User: A tryptophan sits among the strands at a site on this NUDIX domain-containing protein from Alphaproteobacteria. What does that site want from a 68-residue minibinder?

The target: MTGRFPVSIKAVLLDQDIAPKDSVWLALNDRAEWELPGGRLEAGEQPPDCLRREVAEELGLNVAVGAILGSWVFEPIPQHPVVIIAYACQRLGQEDARLSAEHRAIARHPVVALAHLPLPGVYRHAIAEALCR

The starting binder: DDDDEAIVEVRIRKEDGKRIARIVIRYRGLPTTIYTDEKHLDFLLNLIYKYYSKLGAKIRLFIYVEEN

Predicted starting complex, target first:
Amino acid sequence: MTGRFPVSIKAVLLDQDIAPKDSVWLALNDRAEWELPGGRLEAGEQPPDCLRREVAEELGLNVAVGAILGSWVFEPIPQHPVVIIAYACQRLGQEDARLSAEHRAIARHPVVALAHLPLPGVYRHAIAEALCR
Amino acid sequence: DDDDEAIVEVRIRKEDGKRIARIVIRYRGLPTTIYTDEKHLDFLLNLIYKYYSKLGAKIRLFIYVEEN
Repeated sequence: MTGRFPVSIKAVLLDQDIAPKDSVWLALNDRAEWELPGGRLEAGEQPPDCLRREVAEELGLNVAVGAILGSWVFEPIPQHPVVIIAYACQRLGQEDARLSAEHRAIARHPVVALAHLPLPGVYRHAIAEALCR
Repeated sequence: DDDDEAIVEVRIRKEDGKRIARIVIRYRGLPTTIYTDEKHLDFLLNLIYKYYSKLGAKIRLFIYVEEN
């Protein structure tokens, strides 16, 4: 019997306020882990549309969706794997981010200091892929 | 011996009927910006304290409440 996997579309949104490629946007989940913004793909949606919707909902930011960075199976809960598809994104405009009710916190965090964060490896890998470009 | 410092500035203002805390942490020239609801501020400050204390940094905290 073939398994059925939920698909979560994730954004690597690098933000270069002063210095190039210095920070990435993250959201704090209910497990007190940082994760990439994004969410479940909805019926009738293409992945870029999902990301534009989710980033606007979660961060209050508009984004341009760029290249696919990769896809991985991630198992945050045992026996409940999720397919993660990550895209590079770029912020449109200069507006400040706005917290939504979906997360307790959102952050713009220096990419050179991610090693000390509670941030799952699948998201670290996606960020590393974006920085290689 | 040099003391390592993390400067934590918290600015609280009203946004869409909620009080939102904007936390800017400056450590070794690198800024981190965190947005949280004021009701979660103590949780976030504890997380920040644990993180930077593990790095050996002293934390200097400044809290500002802004009128909107």

Expert: Every structure and outcome here is computed, and none comes from an assay. The binder's third strand pairs with the target backbone at I106 and R108, while its first helix lies against target L28, R104, H116 and L117. Each variant builds on the current lead, initially the starting binder.

User: Binder L30, in strand 3, touches target P110 and V112. Helix residue Y51 rests on target H116 and L117 and hydrogen-bonds to the A113 backbone. Which direction does binding move with L30V and Y51P?

Expert: Downward, in the prediction. V30 keeps both contacts, but P51 retains only H116. Proline may disturb the helix as well as removing the ring, though this pair cannot separate the swaps.

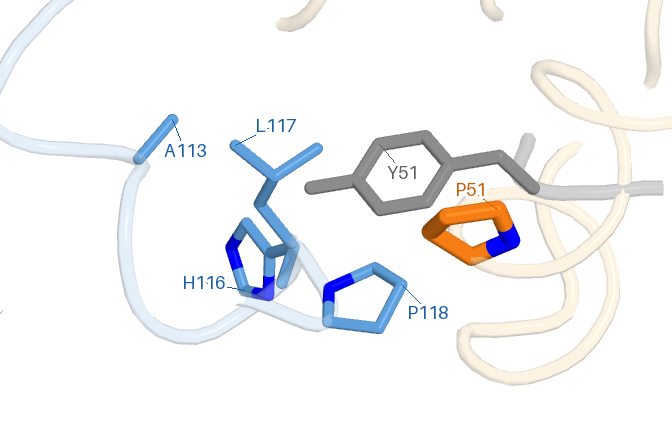
Y51P is shown near target A113, H116 and L117, with the old side chain gray, the new one orange and target residues blue. Here and below, any dashes link polar atoms that lie close in one sampled model; a bond that most other predictions lack is treated as absent in the text.

User: Binder L44, in the helix, nestles against target L28 and A105. Would the L44W variant outcompete the current lead?

Expert: No, it is predicted to lose badly. No reliable bound arrangement emerges, so its contacts are unknown. Tryptophan is probably too bulky for the space leucine fills.

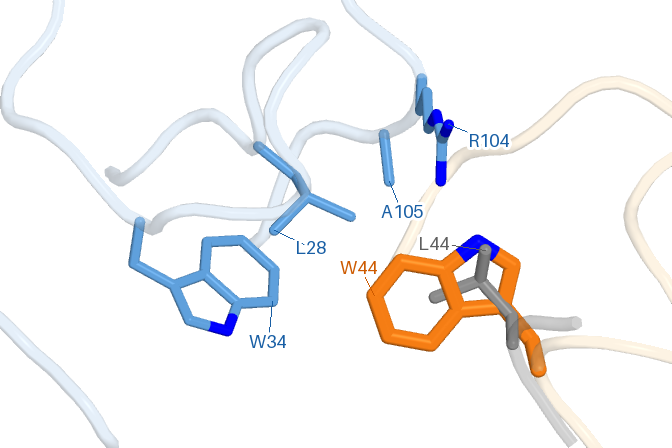
L44W is shown with target L28, W34, R104 and A105.

User: In strand 3, T33 hydrogen-bonds to target R108, while Y35 touches target W25 and I106 and hydrogen-bonds to D96. Were the binder to carry T33S and Y35F, how would it fare?

Expert: Likely worse than the current lead, as modelled. Backbone pairing and ring packing survive, but both side-chain hydrogen bonds disappear. Either loss could matter, as could serine's weaker preference for strands.

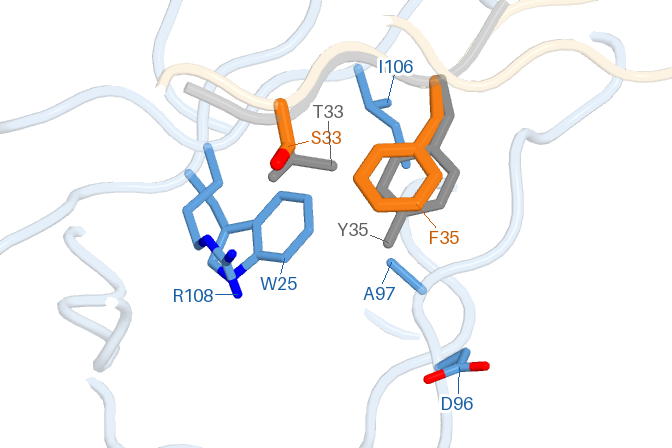
Y35F and T33S are shown with target W25, D96, I106 and R108.

User: Take binder L30 again, on target P110 and V112, and Y35, on target W25, I106 and D96. Does L30V with Y35M give better affinity?

Expert: No, poorer predicted affinity. V30 keeps its partners. M35 holds I106 and reaches target A97 and R98, but leaves W25 and D96. Flexible methionine may support the strand less well, though its effect is not isolated.

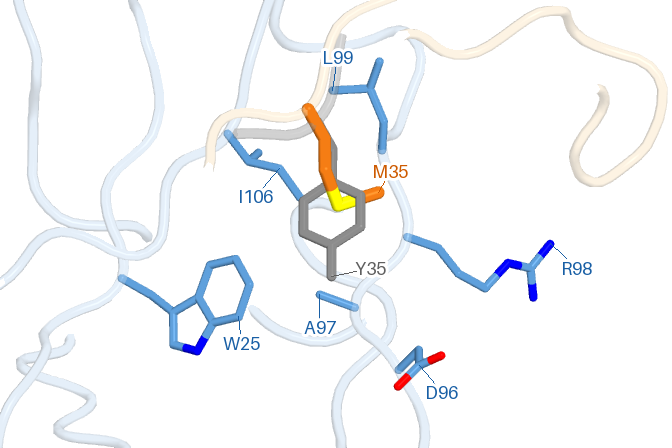
Y35M is shown among target W25, D96, A97, R98 and I106.

User: Binder T32, in strand 3, lies against target H109. Pick the word for binding with T32E: stronger or weaker?

Expert: Weaker, by a large computed margin. The binder cannot be placed with confidence. Perhaps a long, charged side chain cannot settle where compact threonine does.

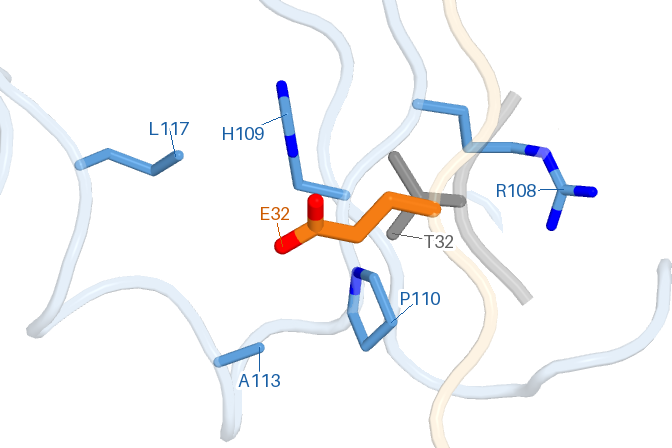
T32E is shown beside target R108, H109 and P110.

User: Which way does binding move with L30V alone, where the leucine meets target P110 and V112?

Expert: Nowhere; the prediction stays flat, and the lead keeps L30. Valine holds P110 and loses V112 at little apparent cost. That suggests Y51P and Y35M drive the earlier losses.

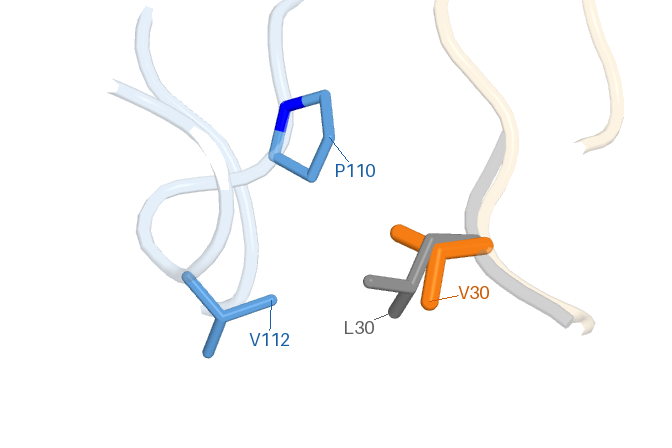
L30V is shown with target P110 and V112.

User: Binder P31, in strand 3, only grazes target R108 and P110. Would P31E outcompete the current lead?

Expert: Yes, it is predicted to, and this variant becomes the current lead. E31 forms a salt bridge with R108, and binder R22 no longer sits close to that like charge. The gain may come from charge pairing, from relieving the strand of a proline, or both.

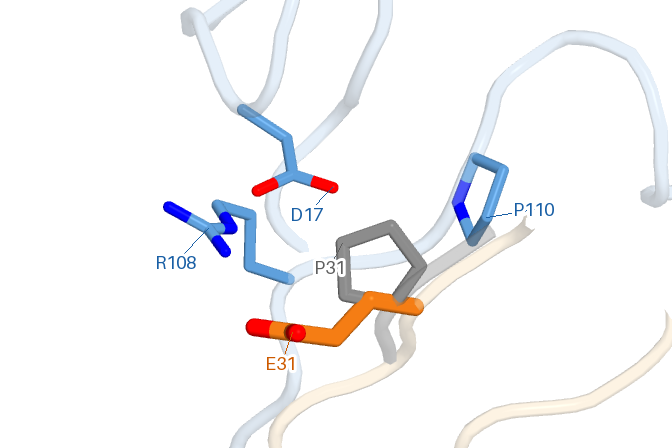
P31E is shown with target D17, R108 and P110.

User: Binder L30 still rests on target P110 and V112. How would the new lead fare carrying L30E?

Expert: Worse, by the prediction. E30 keeps both contacts and adds a salt bridge to target K21, but binder T32 loses a hydrogen bond it makes to target H109 in the lead. The bridge may not repay placing a charge against nonpolar residues.

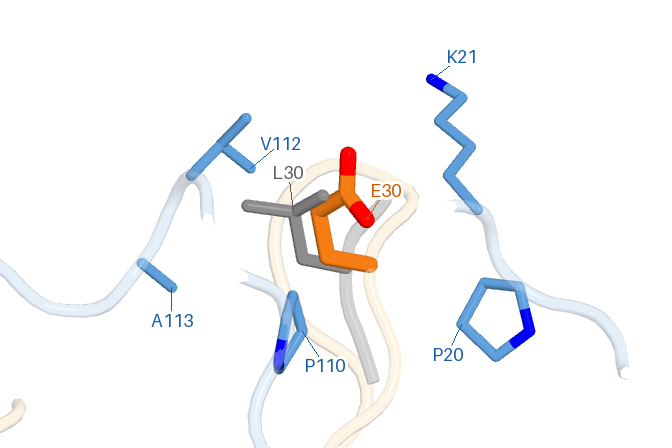
L30E is shown with target K21, P110 and V112.

User: Binder Y35 now touches target W25, A97 and I106, while K58, in strand 4, has no lasting target contact. Do Y35I and K58R improve affinity?

Expert: Yes, predicted affinity is better, and both swaps join the lead. I35 leaves W25 but keeps A97, I106 and the backbone pairing; R58 also lacks a steady partner. Binder R22 and Y51 gain hydrogen bonds to the target backbone at A97 and A115, respectively. Strand-favoring isoleucine may seat the binder better, but neither swap can take the credit alone.

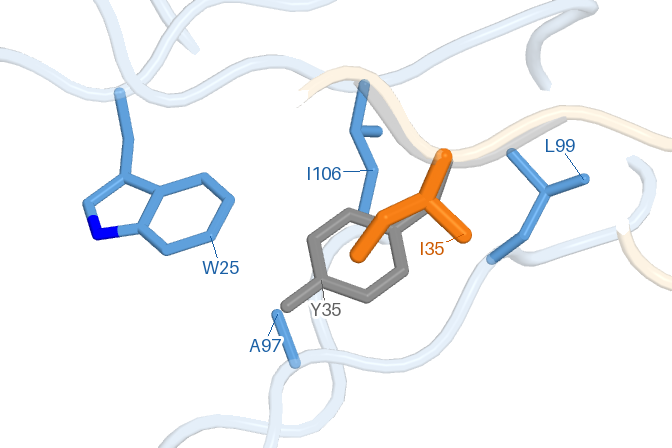
Y35I is shown with target W25, A97, L99 and I106.

User: In strand 3, T32 touches and hydrogen-bonds to target H109, and I34 sits against target W34 and A107. With T32N and I34L, is binding stronger or weaker?

Expert: Much weaker, as computed. Both positions keep their partners, and N32 even adds target P110, so the contacts do not explain the drop. Both swaps remove a beta-branched side chain, one that forks next to the backbone, which may destabilize the strand.

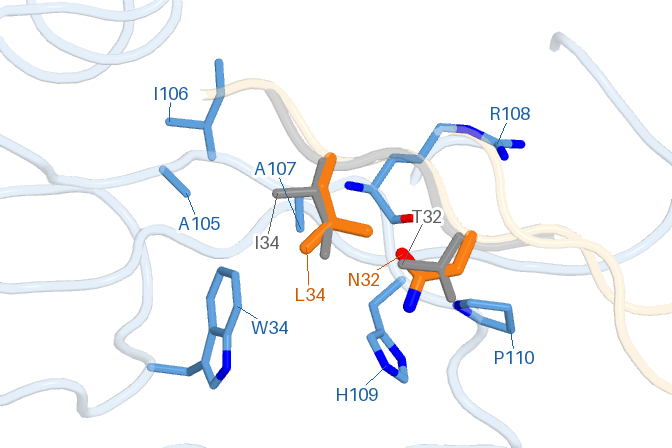
T32N and I34L are shown with target W34, A107, H109 and P110.

User: Binder I20, in strand 2, brushes target L99, while E31 bridges to target R108 near the like-charged D17. Where does binding go with I20W and E31W?

Expert: Down, according to the prediction. W20 settles against L99, but W31 makes only glancing contacts, and the salt bridge is gone, as is binder R22's bond to target A97. Either large ring may fit awkwardly.

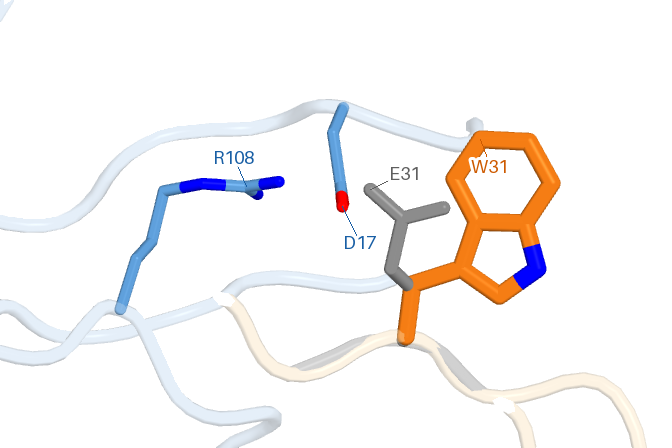
E31W is shown with target D17 and R108.

User: Would E31V, replacing that same glutamate beside target R108 and D17, outcompete the current lead?

Expert: Plausibly not; they are modelled as evenly matched, so E31 stays. Valine only skims the target, shedding both the R108 attraction and the D17 repulsion, and binder Y51 loses its bond to target A115. The salt bridge looks dispensable, so P31E may help largely by removing proline.

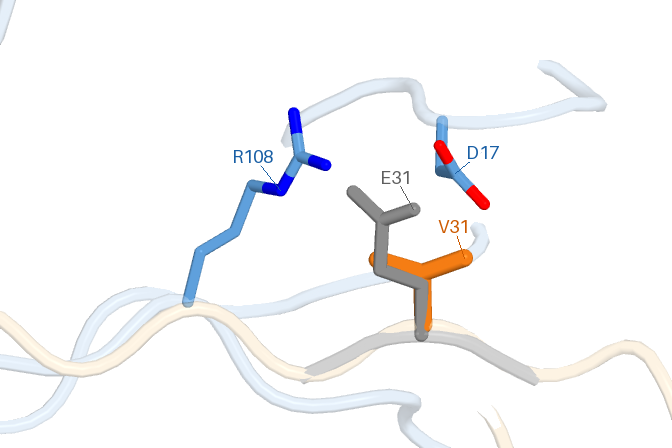
E31V is shown with target D17 and R108.

User: Binder H40, in the helix, leans on target R104. Were the binder to carry H40D, how would it fare?

Expert: Likely on par with the current lead in predicted binding, so H40 remains. D40 makes a salt bridge with R104, which may merely offset the lost packing and the cost of drawing the charges out of water.

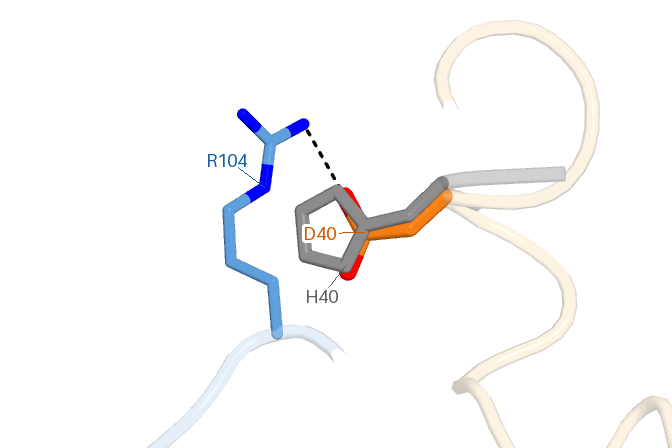
H40D is shown beside target R104.

User: Binder G29, in a loop, scarcely reaches target I18, and I34 contacts target W34 and A107. Do G29Y and I34D give better affinity?

Expert: No, far poorer expected affinity. Y29 just brushes target P20, while D34 leaves the target's W34 and hardly meets I106 or A107. Binder T32 also loses its bond to target H109, and binder L44 its contact with target L28. A charge on that nonpolar patch is the likelier cause, though losing the loop's glycine could contribute.

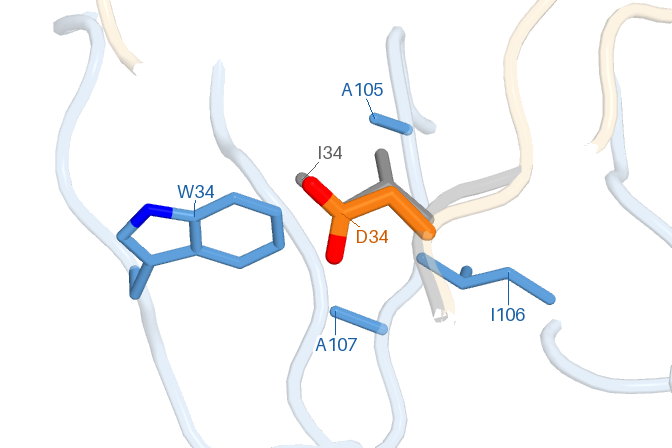
I34D is shown with target W34, A105, I106 and A107.

User: Binder T32 both contacts and hydrogen-bonds to target H109. Stronger or weaker with T32H?

Expert: Far weaker, in the prediction. H32 touches target P110 instead of H109, and binder E31 loses its bridge to target R108. The ring probably fits poorly in threonine's space and shifts its neighbor.

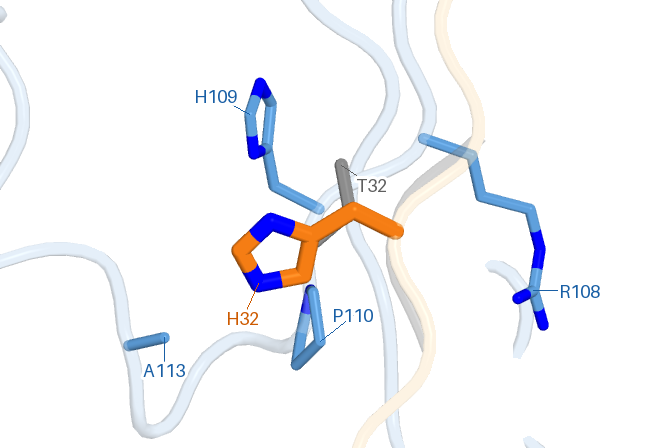
T32H is shown with target R108, H109 and P110.

User: With binder E31 near target R108 and D17, and T32 on target H109, which direction does binding move with E31K and T32K?

Expert: Steeply downward, as modelled. K31 bridges to D17 but puts a positive charge by R108. K32 keeps the H109 contacts and adds target P110. Repulsion may contribute, but the result also fits the idea that position 32 needs threonine's shape as well as a hydrogen bond.

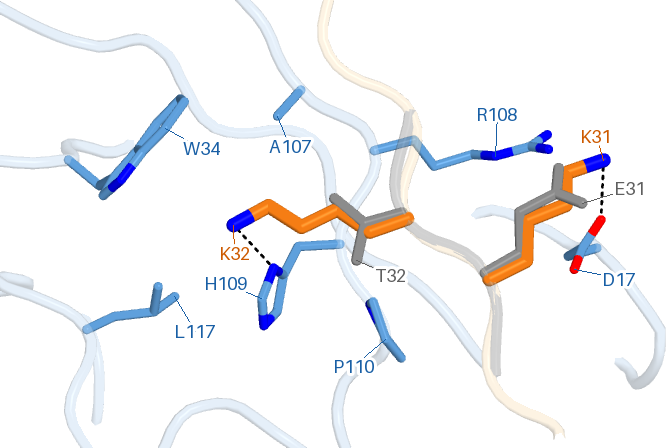
T32K and E31K are shown with target D17, R108, H109 and P110.

User: Binder I35 lies on target A97 and I106, and H40 on target R104. Would a variant with I35L and H40D outcompete the current lead?

Expert: Plausibly not; their predicted binding is about even, and neither swap is kept. L35 preserves the packing and backbone pairing, D40 bridges to R104, and binder R22 loses its bond to A97. Since H40D alone is neutral, leucine seems an adequate substitute here.

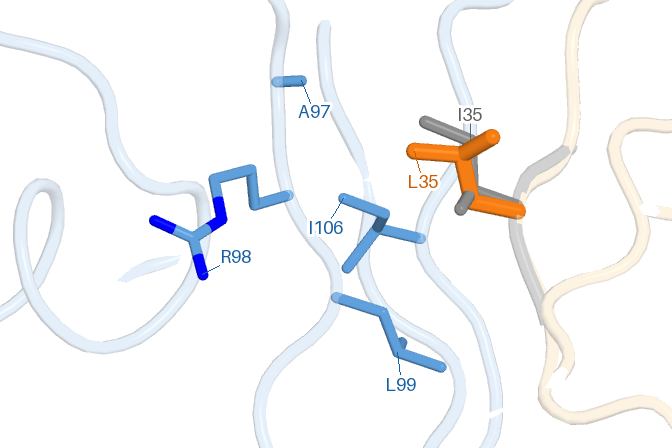
I35L is shown with target A97, R98, L99 and I106.

User: Which design comes out best overall?

Expert: The one carrying P31E, Y35I and K58R. It is predicted to bind better than the starting binder, with a confidently modelled interface.

Its sequence: DDDDEAIVEVRIRKEDGKRIARIVIRYRGLETTIITDEKHLDFLLNLIYKYYSKLGARIRLFIYVEEN

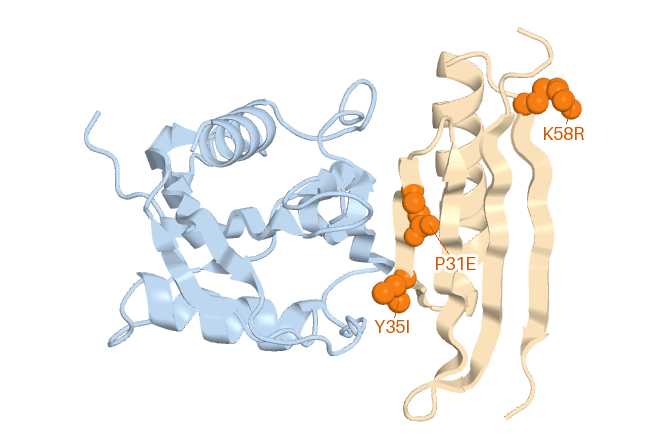
The whole final complex is shown with the target pale blue, the binder pale orange and the side chains that differ from the start as orange spheres.

User: So what does this target want from a binder?

Expert: The predictions favor a binder strand whose positions 33 and 35 pair with the target backbone at R108 and I106. They favor threonine at 32 against target H109, since every variant replacing it falls sharply. Isoleucine at 34 suits target W34 and A107, although its replacements come only in paired swaps. Isoleucine or leucine serves at 35, leucine or valine at 30, and glutamate or valine at 31.

On the binder's helix, they favor leucine at 44 against target L28 and A105, and tyrosine at 51 against target H116 and L117, while 40 accepts histidine or aspartate. They argue against proline at 31 or 51, extra bulk at 32 or 44, and acidic side chains at 30 or 34. A new salt bridge alone is no promise of better predicted binding.